A lysine on one helix of the target, met by glutamates from the binder, marks this site on a hybrid cluster protein-associated redox disulfide domain protein from Bacillota. The binder is an antibody Fv, numbered sequentially along each chain. All structures and binding effects described here are computed, and none is measured in a laboratory.

Target, possibly a single domain: MYRKKNTNTLQRCLEEEIIMLKSILKKFEDMNDTVTQDMLVGDIVRLHPEVVDTLLAQGMHCLGCPSSQKESLANACMVHGLDPEKITTAVNVAIQANKQ

Starting binder: VH: EVKLHQSGAELVNPGASVKISCKAPGYTFIISWIEWVKQRPGHGLEWIGEIHLLGGVTNYNEKFKDKATFTADTSSNTAYMQLSSLTSDDSAVYYCAKGPFSYWGQGTTVTVSS VL: DIELTQSPSSMYASLGERVTITCKASQDIKKFLNWFQQKPGKSPKTLIYHASKLMDGVPSRFSGSGSGQDYSLIISSLEFEDMGIYYCLQNFKKPYTFGGGTKLELK

Co-folded model of the target and the binder:
Amino acid sequence: MYRKKNTNTLQRCLEEEIIMLKSILKKFEDMNDTVTQDMLVGDIVRLHPEVVDTLLAQGMHCLGCPSSQKESLANACMVHGLDPEKITTAVNVAIQANKQ
Amino acid sequence: EVKLHQSGAELVNPGASVKISCKAPGYTFIISWIEWVKQRPGHGLEWIGEIHLLGGVTNYNEKFKDKATFTADTSSNTAYMQLSSLTSDDSAVYYCAKGPFSYWGQGTTVTVSS
Amino acid sequence: DIELTQSPSSMYASLGERVTITCKASQDIKKFLNWFQQKPGKSPKTLIYHASKLMDGVPSRFSGSGSGQDYSLIISSLEFEDMGIYYCLQNFKKPYTFGGGTKLELK
């Protein structure tokens, strides 16, 4: 008696695994695309050069100097009298806008 | 030189609404936080709240959360503030400023008739 | 809310005089203190940000100092164009708040 191997069951298992893997990859992409205020300004600019205009527009004019690049975003904001939470929001909005 | 341009003076009836605009050319404006401020003689200056134009993120002073509504139109480089249910206490000059209060608009006078 | 108390509320000064205007915050605002000037019928013009940093195009006779709760705006040698009302503004904690203003008039 030939049992037809249930290709639909195997296919559903693979589809569920693909969905799970896509969800995991999406979370990694979102982590990599999200700036936190603990990140160094130099790293932020290197990973996301599209945010340079946003940082300049907020009043953070010393992005190119070595000491600024070694500061966290939070510390750079404090030196410039800028709210780190507002600047981080603006940066992440710019990153998301660039993906589209 | 950054110039913020606001809509013209408004004379309105009590209970009506008014919508004030604030615009500037260039992408720099769209990626900025925009502050809204009320100025009345005898009451000084009051922060109404702020909007990030590109993201649409808003923060309101609790005093104004039921009075003011911020919106944005990035295609026209324009921020808006709507004031609702107007009373004589809403008669004031309203300013927009590009954060962090670096550049100010010329002001919009709202007069609520009695 | 953080209260900002400006002193004096008004003053007269002569051309060439050194003018000092103070702003006291009800709590430490970490130098998140700005100064702006407003002339009658005109929009505000920001002079100083982050307590002591001069905006581009502002004359060097203007300076700011202070930390913690105590801040000052200084005009080293008063000029005719400096007449108007001066305000402090804190942007440390929401809601952002303003001082009551200092009216500066020519003697």

Binder residues carry the prefix VH or VL; all others are the target's. The lysine, K86, forms salt bridges with VH E35 and VH E50, a hydrogen bond with VL Y96, and a backbone hydrogen bond with VH W33. CDR-H2 lies against T89, A90 and V93, CDR-H1 against D53, T54, A57 and Q58, and VL along M78 to L82. This design is the first lead.

The candidate with I to R at VH position 31 and L to P at VH position 54 shows a large predicted loss in affinity. VH I31 packs against D53, T54 and A57, and VH L54 against V93. Removing both aliphatic side chains may cost too much packing, but no reliable pose emerges to confirm this.

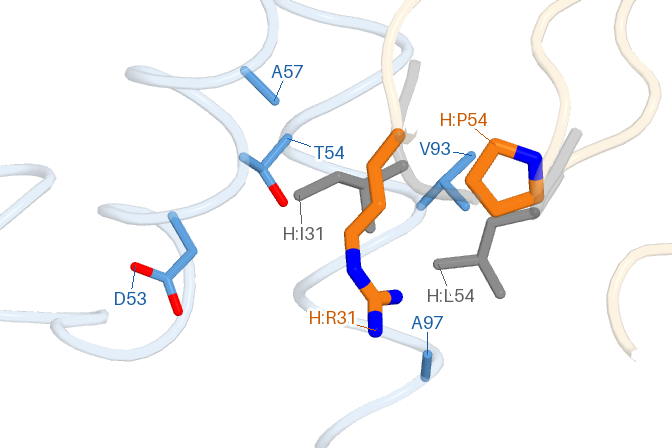
VH I31 to R and L54 to P near D53, T54, A57 and V93, with old side chains gray, new ones orange and target residues blue. These views use one predicted model apiece and draw its polar contacts as dashes; the text follows the consensus of the predictions, so the two can differ.

The binder bearing K to D at VL position 30 and Y to W at VL position 96 is predicted to bind far worse than the current lead. VL K30 rests on M78, which a short carboxylate would cover poorly, and tryptophan lacks the hydroxyl that VL Y96 can offer K86. The new contacts are uncertain.

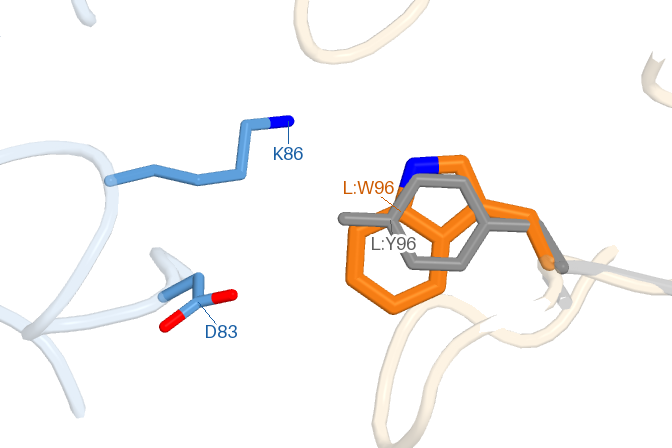
VL Y96 to W near D83 and K86, overlaid on the earlier pose.

If I to Y at VH position 31, F to R at VL position 32 and N to Y at VL position 91 are introduced, binding is expected to weaken sharply. The complex cannot be placed with confidence. Arginine puts charge where VL F32 covers M78, G81 and L82, and tyrosine may crowd the spot where VL N91 grazes G81.

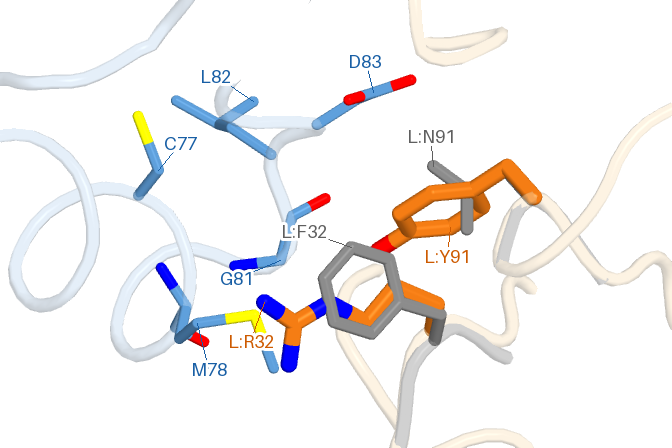
VL F32 to R and N91 to Y near M78, G81 and L82, overlaid on the earlier pose.

Combining H to Y at VH position 52, L to P at VH position 54 and S to T at VL position 52 gives a predicted gain in affinity. VH Y52 packs on A90 and V93 as histidine did, and its larger ring may cover them better. VH P54 only brushes V93, and VL T52 has no stable contact. Packing of VH I31 on D53 and VH P100 on L82 fades, as does the hydrogen bond from VL K53 to the V79 backbone, so the contacts do not readily explain the gain. This candidate becomes the current lead.

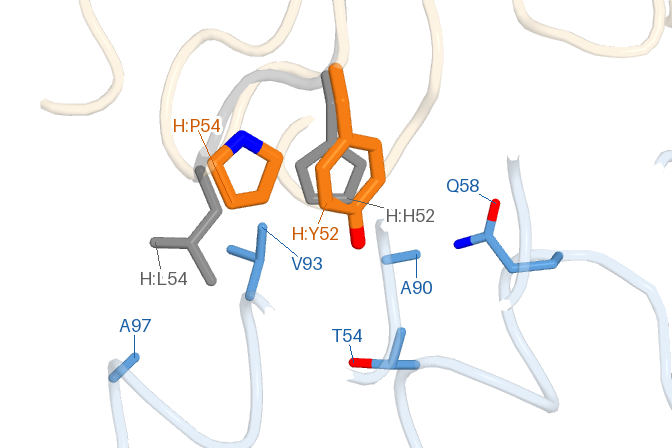
VH H52 to Y and L54 to P near A90 and V93.

With Y to H at VH position 52, G to S at VH position 55 and H to R at VL position 50, the binder is predicted to hold the target much less well. No dependable pose results. In the current lead, VL H50 hydrogen-bonds to the M78 backbone and lies against V79, H80 and G81, a fit that flexible arginine may not reproduce. Serine also adds bulk near V93.

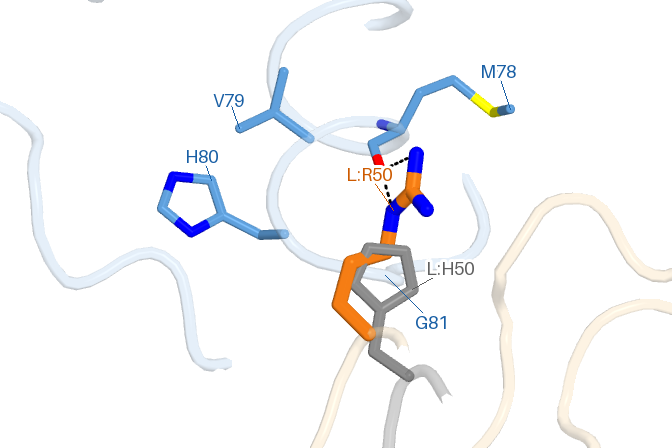
VL H50 to R beside M78, V79, H80 and G81.

If I to R at VH position 31 and Y to H at VH position 52 are made together, modelled binding falls steeply. Packing on A57 and on A90 and V93 is altered at once, leaving the pose uncertain. This recreates the VH of the first candidate, with a similar result.

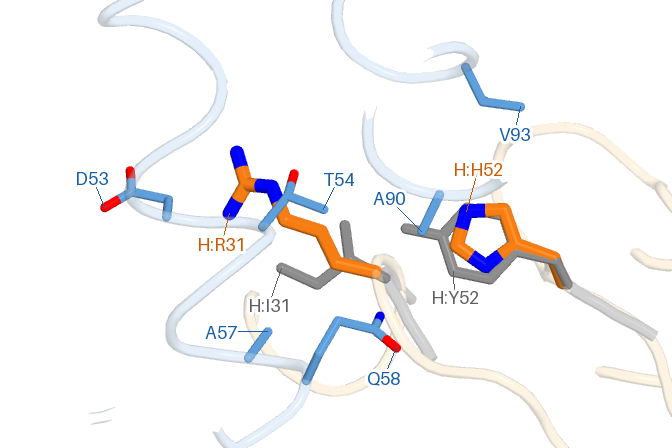
VH I31 to R and Y52 to H near D53, A57, A90 and V93.

The candidate with I to N at VH position 31, W to Y at VH position 33 and Y to L at VH position 52 shows a large computed loss in affinity. VH W33 both hydrogen-bonds to the K86 backbone and packs on K86 and T89, roles that tyrosine may be unable to combine. Without a reliable pose, the other mutations remain possible causes too.

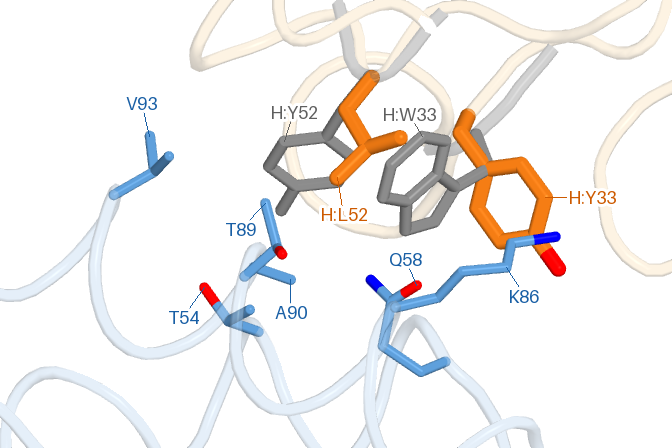
VH W33 to Y and Y52 to L near K86, T89, A90 and V93, overlaid on the earlier pose.

The binder bearing Y to K at VH position 52 and V to R at VH position 57 is predicted to bind far less tightly than the current lead. Its placement is unresolved. The original residues pack on T89, A90 and V93, an uncharged surface close to K86 that probably suits positive side chains poorly.

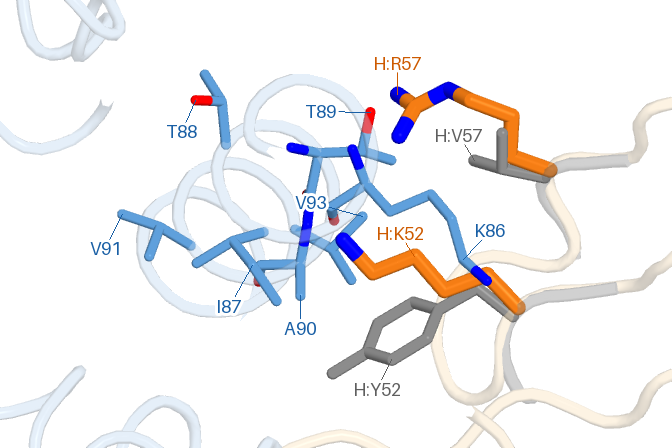
VH Y52 to K and V57 to R near T89, A90 and V93, overlaid on the earlier pose.

If Y to R at VH position 52, G to P at VH position 55 and F to L at VL position 32 are introduced, binding is expected to weaken greatly. The rings over A90 and V93 and over M78, G81 and L82 both disappear, and proline may distort CDR-H2. No trustworthy pose separates these possibilities.

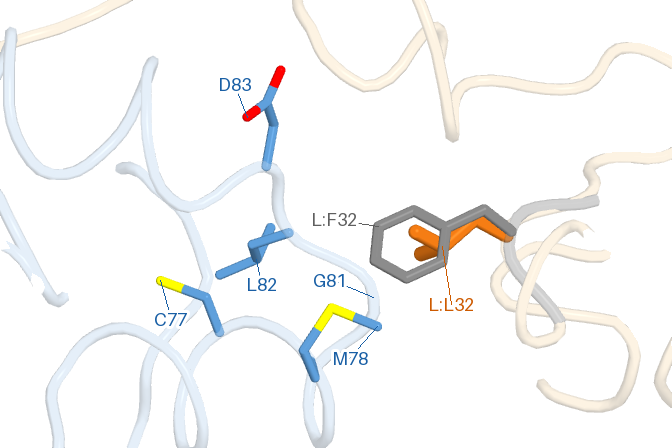
VL F32 to L near M78, G81 and L82, overlaid on the earlier pose.

Pairing I to R at VH position 31 with K to N at VL position 31 yields a predicted gain in affinity. VH I31 packs on A57, whereas arginine also reaches D53 and T54 and keeps the backbone hydrogen bond to Q58. Its charge may suit D53, although no salt bridge is seen. VL position 31 has no stable contact before or after. Earlier candidates with VH R31 carry VH H52, so its value may depend on VH Y52, on VL N31, or on both. This candidate becomes the current lead.

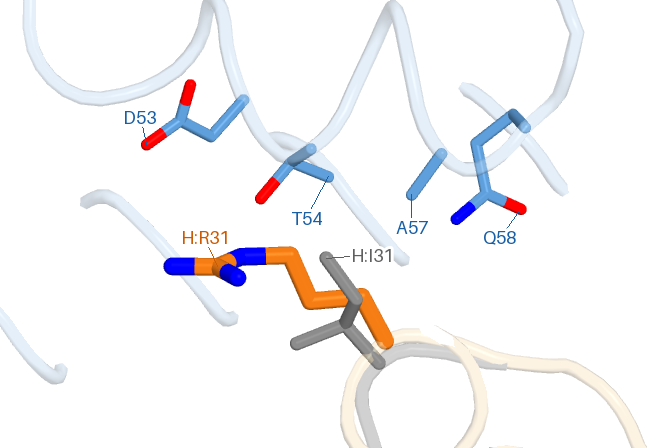
VH I31 to R beside D53, T54, A57 and Q58.

With P to A at VH position 100 and Y to M at VL position 96, the binder is predicted to bind much worse. Methionine merely grazes K86, losing the tyrosine's hydrogen bond, and alanine gives up the proline's light touch on L82. VL K30 slips off M78 and VL H50 off H80, although VL K53 regains the V79 backbone. The missing bond to K86 is a plausible contributor.

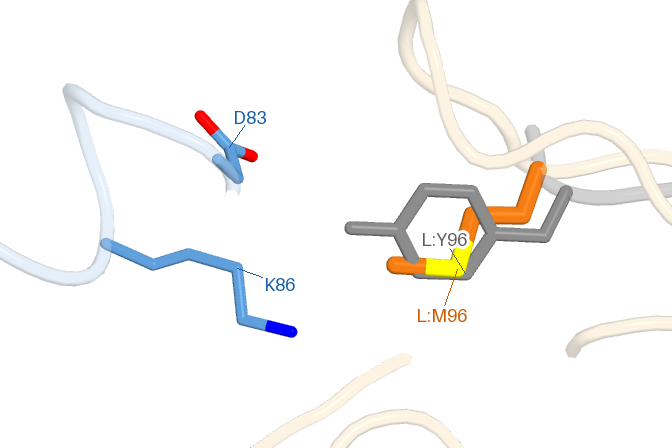
VL Y96 to M near D83 and K86.

If R to Y at VH position 31 and Y to W at VH position 52 are made, modelled binding drops sharply. The pose is uncertain. Tyrosine may not follow arginine's path along D53, T54 and A57, and tryptophan may be too broad for the space at A90 and V93.

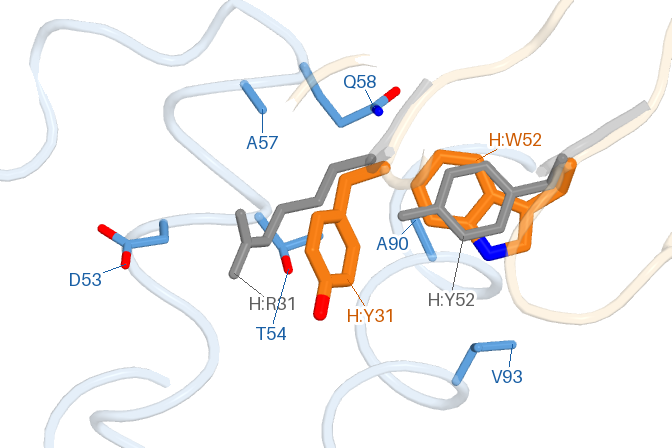
VH R31 to Y and Y52 to W near D53, A57, A90 and V93.

The candidate with E to N at VH position 50 and F to I at VL position 92 shows a large predicted loss in affinity. Neutral asparagine cannot keep the salt bridge from VH E50 to K86, whereas VL F92 only skims M78. The lost charge is the likelier cause, though no dependable pose confirms it.

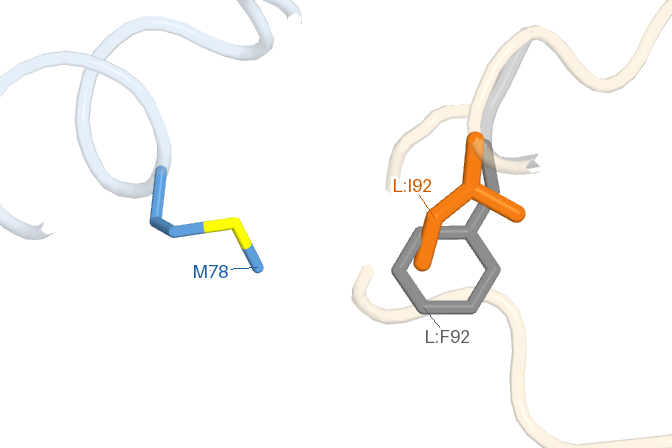
VL F92 to I near M78, overlaid on the earlier pose.

The binder bearing Y to D at VH position 52 and F to M at VL position 32 is expected to bind far worse than the current lead. Its contacts cannot be assigned. Aspartate would set a charge against nonpolar A90 and V93, and methionine lacks the flat face that covers M78, G81 and L82.

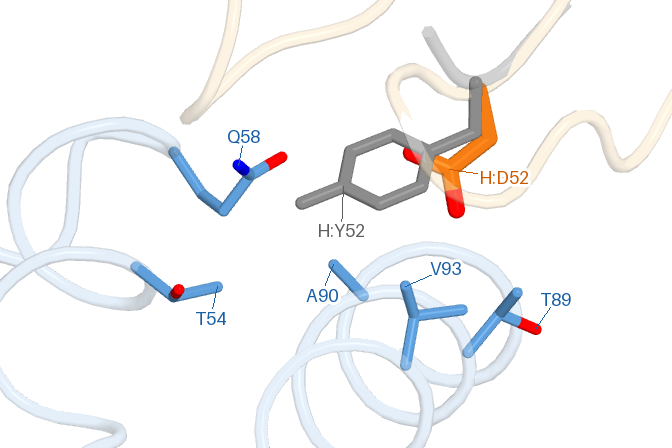
VH Y52 to D near A90 and V93, overlaid on the earlier pose.

If L to P at VH position 53 and K to S at VL position 93 are introduced, binding is predicted to improve. Neither position contacts the target steadily, before or after. Elsewhere, VH Y27 now packs on D53, VH P54 settles on V93, and VH K98 hydrogen-bonds to the A57 backbone. The effect appears indirect, perhaps through proline stiffening CDR-H2. This candidate becomes the current lead.

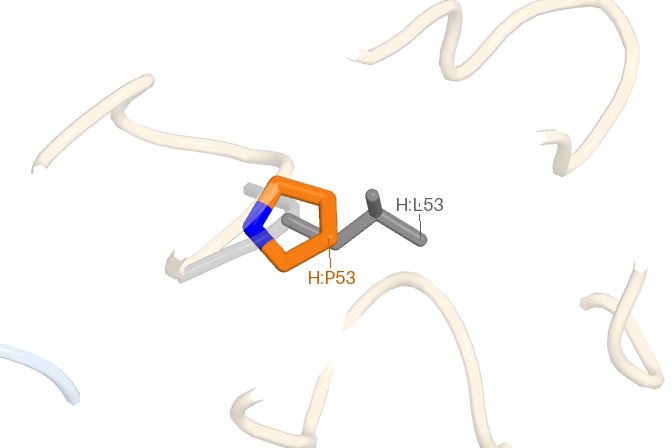
VH L53 to P, with no target residue close enough to draw.

That lead is the best design overall, with a confidently modelled interface and far stronger predicted binding than the start. It carries VH R31, Y52, P53 and P54 with VL N31, T52 and S93.

Final binder: VH: EVKLHQSGAELVNPGASVKISCKAPGYTFIRSWIEWVKQRPGHGLEWIGEIYPPGGVTNYNEKFKDKATFTADTSSNTAYMQLSSLTSDDSAVYYCAKGPFSYWGQGTTVTVSS VL: DIELTQSPSSMYASLGERVTITCKASQDIKNFLNWFQQKPGKSPKTLIYHATKLMDGVPSRFSGSGSGQDYSLIISSLEFEDMGIYYCLQNFSKPYTFGGGTKLELK

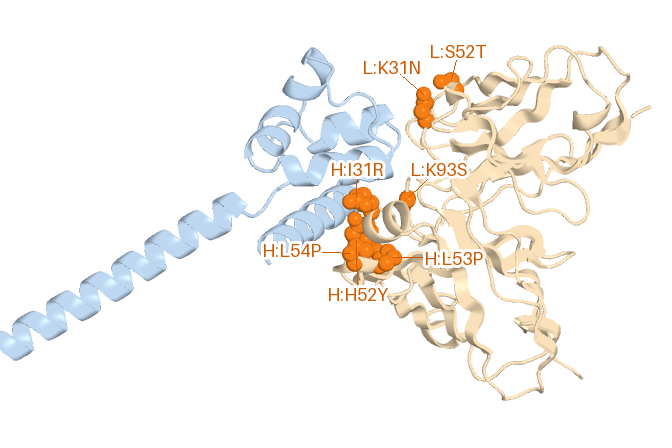
The final complex, with the target pale blue, the binder pale orange and side chains that differ from the start as orange spheres.

The predictions favor surrounding K86 with acids at VH positions 35 and 50, tryptophan at VH position 33 and a tyrosine hydroxyl at VL position 96, while VL K94 pairs with nearby D83. They favor tyrosine at VH position 52 over A90 and V93, with compact nonpolar VH P54 and VH V57 alongside. In that setting, arginine at VH position 31 suits the D53 to Q58 stretch, supported by VH Y27 and VH K98. The segment from M78 to L82 is best served by the rings of VL F32 and VL H50.

Candidates that remove polar partners of K86, replace those VL rings, or put charge against T89, A90 and V93 all fare much worse in the predictions. Because every candidate combines mutations, these preferences are inferences rather than isolated effects.